The target is methionine synthase from Bacteroidales, possibly just one domain of it: MCNLKTENVSGVASLQDEMSRRVLLLDGSTGVELLRLIPCAVNPDMLSVTHPELVARMHRSWLEAGADIIETNTFNSNRLSQSGYCNYGNIVQLNIVSTRLARVEADRFMRENPGKRCFVAGAMGPTAFSSSLSGNKAIDGCRAVDFDTLVDVFEEQAEGLIEGGADVILAETMYDLGNVRAAISGIGLACEKLHREVPYIASVSVSGKTGRMYSGHTLESFVAAMSDFSPLAIGLNCSDAPERINPYVRRLATFSSFPLIYYPNAGHPDETGNYGVTPQMFAESLGPLLADRLLNIVGGCCGTTTAHIRMLKAFWLNEW

The starting design is a 63-residue minibinder: MSDDDEEKKIRKAIIKALEKAMDSLGEYLDEHVKDPKNKKEVQIIIDIIFLLYFIWEAVKNAL

Predicted structure:
């Protein structure tokens, strides 16, 4: 009953209000950072349960770097992806635990810093399964699954993210519109089941060369697909370094009326695993988009560190 | 040492023991997760890790 009876400010209302007033800062790479700290980990999502203090400290470090939104350690916390790790455990519990770790750190940070508003984004990755790519030669290793199965898989994950206290579900790194639609449908079913209204964001990855998703779908078709729904924001993440993707963000802004999210990679990893875009280069590359007021949420994806997030905030976001 | 300080010291020791147990079971899973023959054993170990986690969470919140 708490969700049905709340007339108080919810995380949803507070997030929408903050987005209307300023550009929000999303954290950086979660899975890559955890593997740097525990390189022998096979299943990074299970680190929420096996190393909860480590995951909590990571969330805290992003908040201290200035992030307004921290992502849960749940990118692969769905039945299909976890089966690939031979994890046959309870998916809902895995998402609850991971989300609660972020929720606790965000709430503690706000208590220690009155006036700061911090939000938890439930990370929902695309899976390596698709209902529409089973004949598509663009993505190696993508496995066929029907649409209703994907919806059920995403509903199960969303249930845990919502129960764990996510303010928003971030369906991210999506490479196929079928998976985007399935994620949104699954979120809707979970909200209905739990009698909750939790917003969602849809973010896709595109080729730096073509600006298309791996499925071949265009940004125009992505926006058209989103017109059937009410996402809090749409945008682009991961994909490539900022200089390669920035033009596609500008193009997206020309034909989309949705609020925009953008969090690119800090380059590509070299043979030693080091990404080439420094904190200063990262902040400078994103500056023109921020100066032109194209973005509502900005952050980092693969290869970004707390230094990248701190620099971005210091260069462009302190006055917002 | 006050009774409050002694209680906190005991709770921190329990937390450390739980963290060691969760870490050790996680390492065991990493060594055995690649073999589907162990599905039932893997499920039991995962259930135990979650149980330990929820105890850890309860003790942590009491601090």
């Amino acid at each position: 009953m708490c969700n049905l009876k709340t007339e108080n400010v919810s995380g949803v209302a507070s997030l929408q209000d903050e987005m209307s007033r300023r550009v929000l800062l999303l954290d950086g790479s979660t899975g890559v950072e955890l593997l740097r700290l525990i390189p022998c980990a096979v299943n990074p999502d299970m680190l929420s349960v096996t190393h909860p203090e480590l995951v909590a400290r990571m969330h805290r470090s992003w908040l201290e770097a200035g992030a307004d939104i921290i992502e849960t350690n749940t990118f692969n916390s769905n039945r299909l992806s976890q089966s690939g790790y031979c994890n046959y455990g309870n998916i809902v519990q895995l998402n609850i635990v991971s989300t609660r770790l972020a929720r606790v750190e965000a709430d503690r940070f706000m208590r220690e810093n009155p006036g700061k508003r911090c939000f938890v984004a439930g990370a929902m990755g695309p899976t390596a399964f698709s209902s529409s790519l089973s004949g598509n030669k663009a993505i190696d290793g993508c496995r066929a699954v029907d649409f209703d199965t994907l919806v059920d898989v995403f509903e199960e994950q969303a249930e845990g993210l919502i129960e764990g206290g996510a303010d928003v579900i971030l369906a991210e790194t999506m490479y196929d519109l079928g998976n985007v639609r399935a994620a949104i449908s699954g979120i809707g079913l979970a909200c209905e089941k739990l009698h909750r209204e939790v917003p969602y964001i849809a973010s896709v990855s595109v080729s730096g060369k073509t600006g298309r998703m791996y499925s071949g779908h265009t940004l125009e078709s992505f926006v058209a697909a989103m017109s059937d729904f009410s996402p809090l924001a749409i945008g682009l993440n991961c994909s490539d370094a900022p200089e390669r993707i920035n033009p596609y963000v500008r193009r997206l802004a020309t034909f989309s009326s949705f609020p925009l999210i953008y969090y690119p990679n800090a380059g590509h990893p070299d043979e030693t695993g080091n990404y080439g875009v420094t904190p200063q280069m990262f902040a400078e590359s994103l500056g023109p988009l921020l100066a032109d007021r194209l973005l509502n949420i900005v952050g980092g994806c693969c290869g970004t560190t707390t230094a990248h997030i701190r620099m971005l905030k210091a260069f462009w976001l302190n006055e917002w | 040492m006050s009774d409050d300080d002694e209680e906190k010291k005991i709770r921190k020791a329990i937390i450390k023991a739980l963290e060691k147990a969760m870490d050790s079971l996680g390492e065991y899973l990493d060594e055995h997760v690649k073999d589907p023959k162990n599905k039932k054993e893997v499920q039991i170990i995962i259930d135990i890790i979650f149980l330990l986690y929820f105890i850890w969470e309860a003790v942590k919140n009491a601090l």

The site on the target has a largely nonpolar helical patch (V49, P52, L94, V97, L101), bordered by charged residues (E53, R100, E105, R108) and by loops carrying V42, H51, C86, N87 and Y88. The binder meets it with two helices and the loop between them. Every structure and outcome here is a computer prediction, and none comes from an experiment.

Each design makes one or two substitutions in the parent sequence, meaning the best binder so far, and is compared with it.

Does I46F+E57M compromise binding? Yes, predicted binding is severely compromised. On the binder's second helix, I46 rests against the target's N87 and E57 forms a salt bridge with the target's R100. Methionine cannot supply that charge, and phenylalanine may be too bulky, but the model cannot place this variant reliably, so either could be responsible.

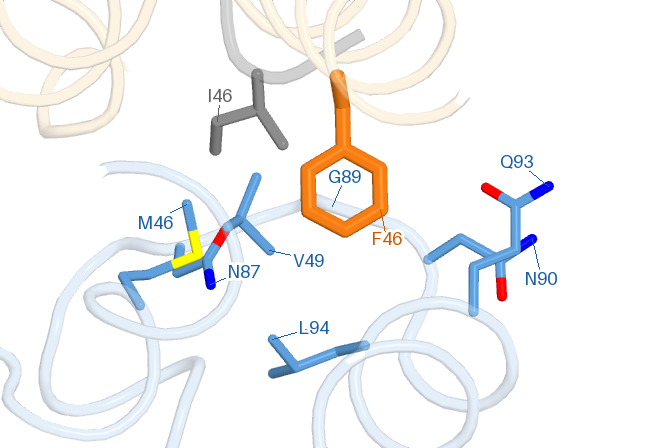
I46F near the target's M46, V49 and N87, with the old side chain in gray, the new one in orange and target residues in blue. In every panel, a dashed line is a polar contact in that particular model; some don't hold up in repeat predictions, and the text doesn't count them.

Does the M22A+D30P variant bind more tightly than the parent sequence? No, it is predicted to bind far less tightly, and its position becomes uncertain. In the first helix, M22 lies against the target's T50 and P52, and D30 against its V42. Alanine offers much less nonpolar surface, while proline may distort the helix.

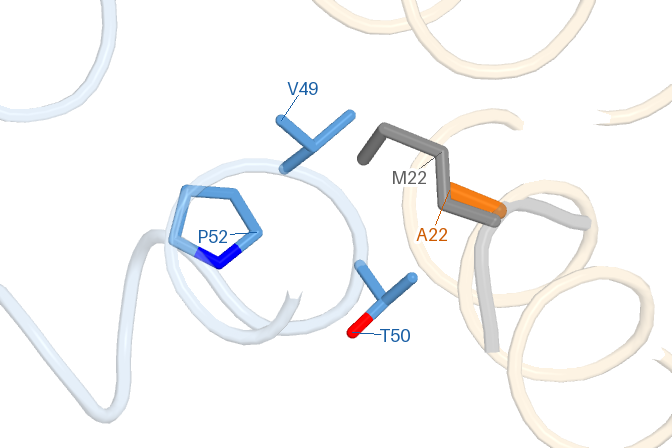
M22A beside the target's V49, T50 and P52.

Does F50Y+Y53K make a better or a worse binder? A much worse one in the prediction, with no dependable binding arrangement. Both positions sit on the second helix, where F50 touches the target's V49, Q93, L94 and V97, and Y53 covers its P52 and V97. Pushing a hydroxyl and a charge into this greasy patch is probably costly.

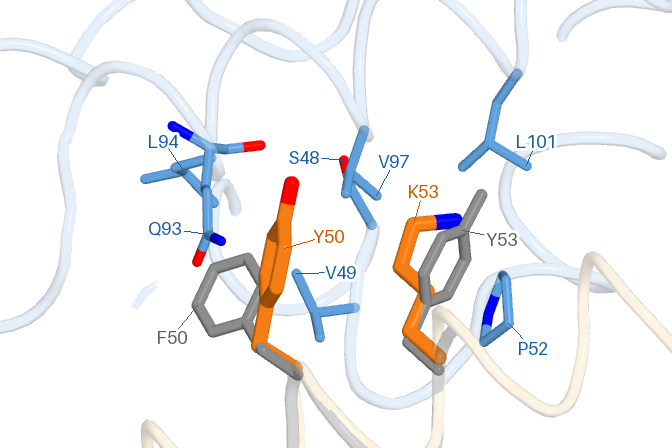
F50Y+Y53K laid onto the parent's pose, with the target's V49, P52, L94 and V97.

How would D30V+F50V change engagement with the target? Modelled engagement weakens sharply, and no convincing complex emerges. Valine keeps binder position 50 hydrophobic, but probably cannot span the four target residues that phenylalanine reaches. Replacing the binder's D30, next to the target's V42, may also contribute.

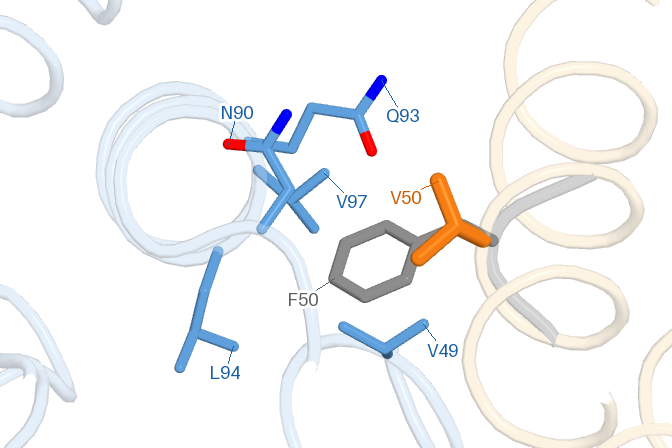
F50V laid onto the parent's pose, among the target's V49, Q93, L94 and V97.

Would M22E+V42I count as affinity maturation? No, predicted affinity erodes badly, leaving the binder's placement in doubt. The binder's V42, on the second helix, only grazes the target's C86 and Y88. The likelier problem is glutamate, which brings a charge to where methionine covered the target's T50 and P52, though the pair cannot be separated.

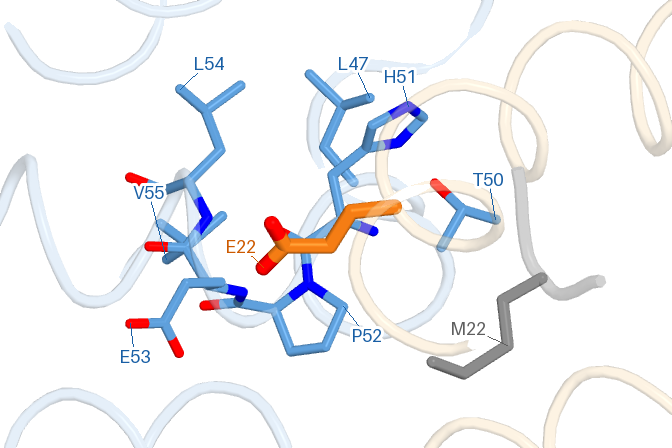
M22E laid onto the parent's pose, near the target's T50, P52 and E53.

Does M22L+K60R compromise binding? It doesn't; it greatly strengthens predicted binding. Leucine keeps the contacts with the target's T50 and P52, using a less flexible side chain. Near the end of the second helix, K60 paired with the target's E53, whereas R60 bridges to its E105, despite the like charge of nearby R108. The binder's E19 also now leans on the target's E53. Either substitution could drive the gain, and this design becomes the parent sequence.

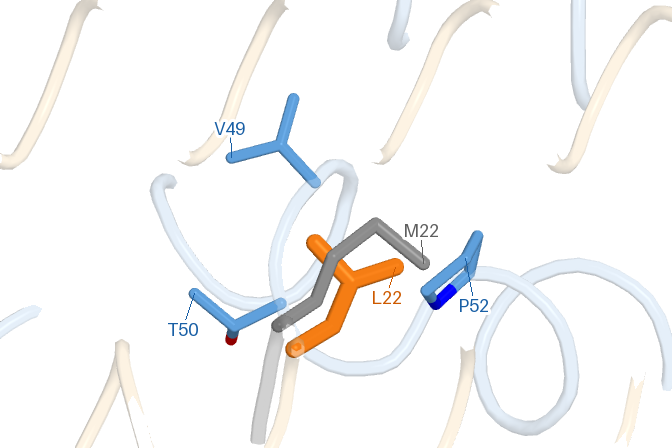
M22L beside the target's V49, T50 and P52.

Does the V33R+Y53V variant bind more tightly than the new parent sequence? No, far less tightly, according to a model that no longer finds a trustworthy fit. V33, in the binder's loop, touches the target's C86, and a long, charged arginine may not suit that spot. Valine at 53 probably leaves much of the target's V49, P52 and V97 uncovered.

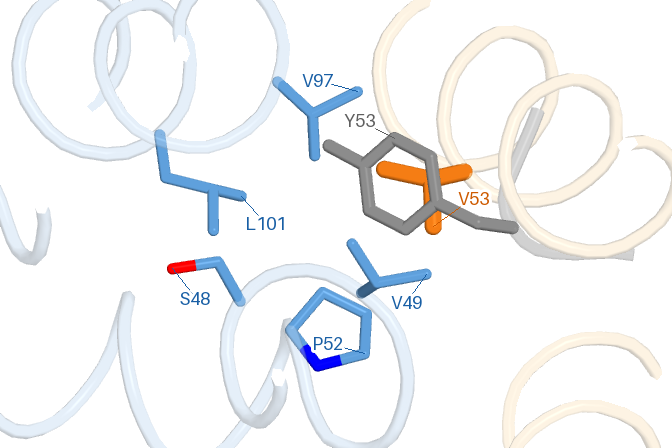
Y53V facing the target's V49, P52 and V97.

Is the binder better or worse with D23K+R60K? Much worse, by prediction, and it cannot be positioned with confidence. D23, on the first helix, hydrogen-bonds to the target's H51, and lysine reverses its charge. At binder position 60, lysine stays positive but is shorter than arginine and may miss the salt bridge to the target's E105.

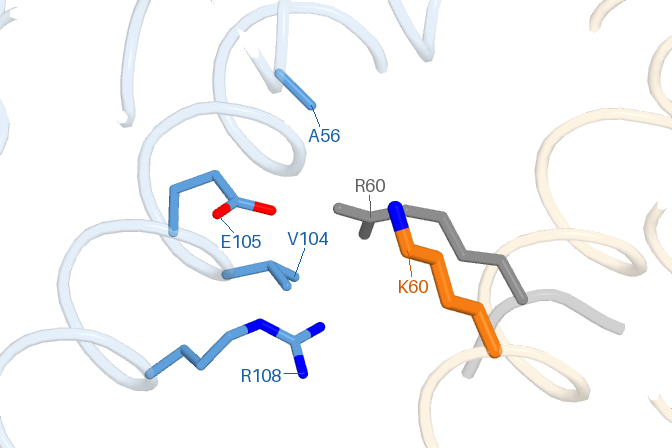
R60K near the target's V104, E105 and R108.

What would D23Y+V33S do to engagement? It strengthens predicted engagement. Y23 gives up aspartate's hydrogen bond but lies against both T50 and H51 of the target. In the loop, S33 meets the target's Y85 where valine met C86, and the binder's K34 joins it. The binder's D30 gains a contact with the target's A41 and a hydrogen bond to the backbone of its V42. The loop region seems to settle more closely, and both substitutions carry forward.

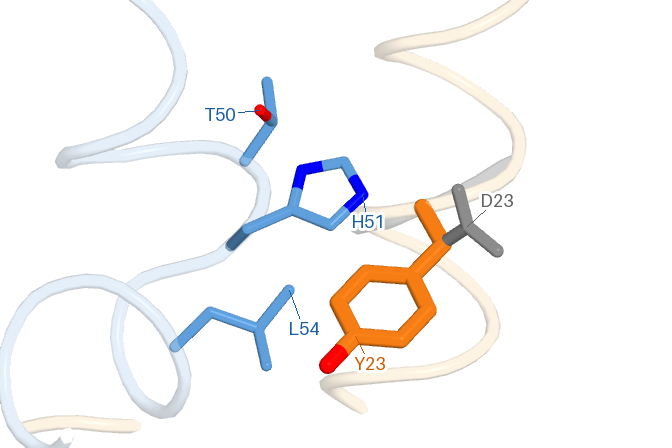
D23Y beside the target's T50, H51 and L54.

Does K39R+Y53D mature affinity? No, computed affinity drops steeply. R39, on the second helix, keeps lysine's contact with the target's Y88 and adds a hydrogen bond to it. But D53 touches only the target's V49, losing P52 and V97, and the binder also lets go of the target's Y85 and its V42 leaves C86. A small, charged residue on the nonpolar patch plausibly outweighs the new bond.

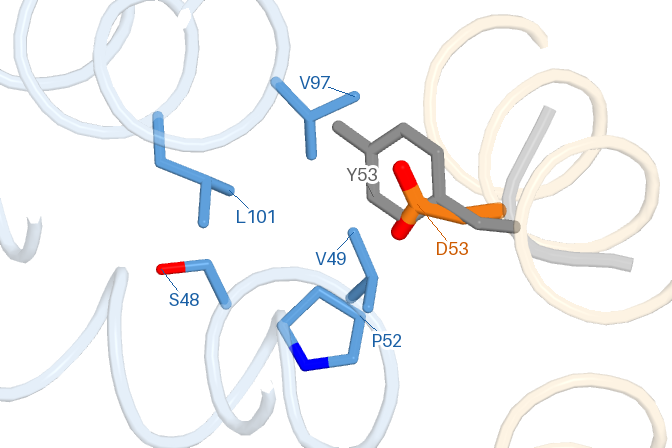
Y53D facing the target's V49, P52 and V97.

Is binding compromised by L22T+I46S? Yes, heavily so in the model. T22 hydrogen-bonds to the backbone of the target's T50 but loses P52. S46 makes no stable contact, where isoleucine touched the target's M46 and N87. The binder's D30 and S33 lose contacts too. Again, a new hydrogen bond does not seem to repay lost nonpolar packing.

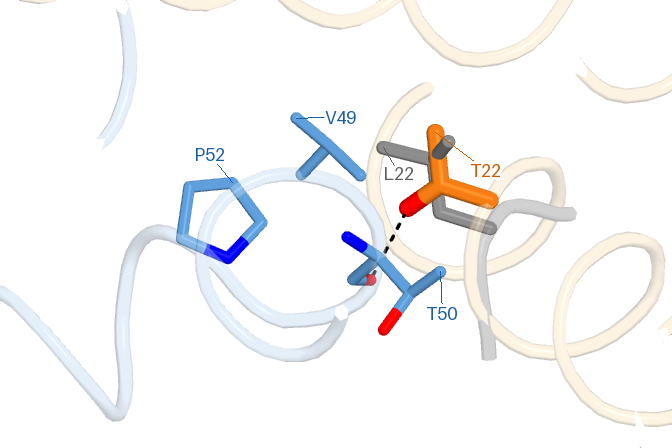
L22T beside the target's V49, T50 and P52.

Does the Y23K+Y53F variant bind more tightly? No, it is expected to bind about as tightly, so the parent sequence stays. F53 keeps tyrosine's contacts and adds the target's L101, suggesting that the ring matters more than the hydroxyl. K23 holds the target's H51 but loses T50, and contacts with its Y85 and C86 fall away. Lysine being tolerable here hints that R60K was the trouble in D23K+R60K, although the parent differed.

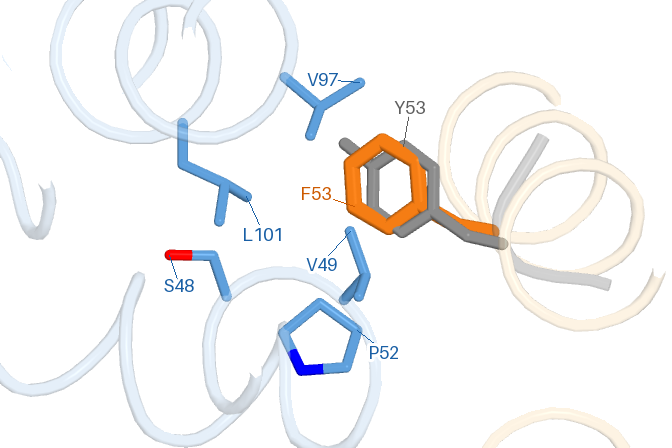
Y53F facing the target's V49, P52, V97 and L101.

Does L22E+G26S give a better or a worse binder? A far worse one, computationally, with no well-defined complex. Glutamate again puts a charge against the target's T50 and P52. G26, one turn along the first helix, just brushes the target's T50, and adding a side chain there could cause crowding.

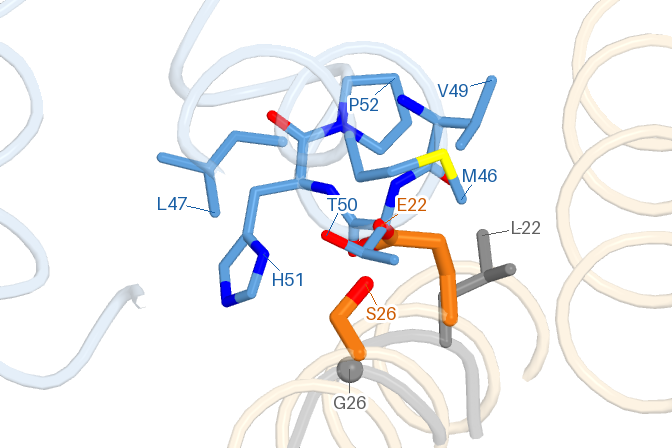
L22E+G26S laid onto the parent's pose, near the target's V49, T50 and P52.

How would Y23H change engagement? It strengthens modelled engagement. Histidine gives up tyrosine's contact with the target's T50, but stays against its H51 and adds a hydrogen bond to its E53. The gain belongs to this one substitution, probably because a compact polar ring can both pack and donate a hydrogen bond. H23 enters the parent sequence.

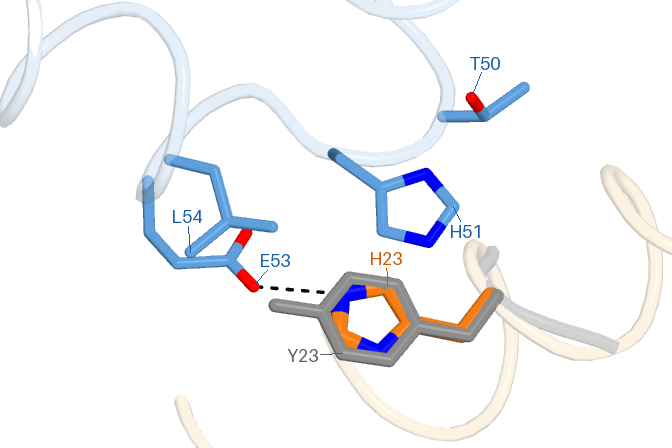
Y23H beside the target's T50, H51 and E53.

Would I49A+Y53W be an affinity-maturing change? No, predicted affinity stays roughly flat, and the parent sequence is kept. W53 retains tyrosine's contacts, reaches the target's L101 and hydrogen-bonds to the backbone of its S48. One turn earlier, the binder's I49 lay against the target's V49 and T50, while alanine hardly reaches V49. A gain and a loss may be cancelling.

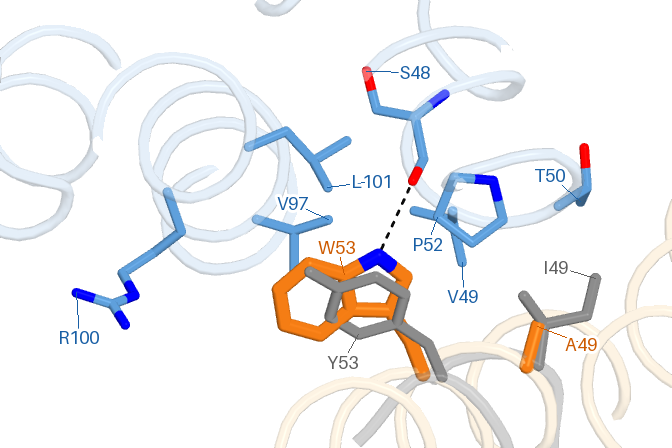
I49A+Y53W near the target's S48, V49, T50, P52 and L101.

The best design overall carries M22L+D23H+V33S+K60R, and is predicted to bind far better than the start, with a confidently modelled interface: MSDDDEEKKIRKAIIKALEKALHSLGEYLDEHSKDPKNKKEVQIIIDIIFLLYFIWEAVRNAL

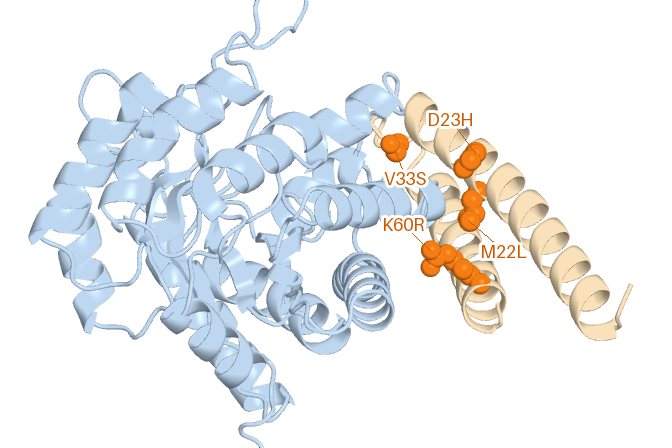
The final complex, with the target in pale blue, the binder in pale orange and side chains that differ from the start as orange spheres.

For this target, the predictions favor an aromatic core on the binder's second helix. F50, Y53, F54 and W56 together cover the target's V49, P52, L94, V97 and L101. Position 50 does best as phenylalanine, while 53 appears to accept tyrosine, phenylalanine or tryptophan. Beside them, the binder's L22 and I46 supply medium-sized nonpolar side chains.

Around that core, the predictions favor matched polar partners: binder H23 for the target's H51 and E53, E57 for its R100, and R60 for its E105. The binder's D30 and small S33 fit against the target's V42 and Y85 respectively.

They disfavor small or charged residues at binder positions 22 and 53, replacing F50, I46 or D30, and trading nonpolar packing for a lone hydrogen bond. Those warnings all come from paired substitutions, so they are firmest at 22 and 53, where several designs agree.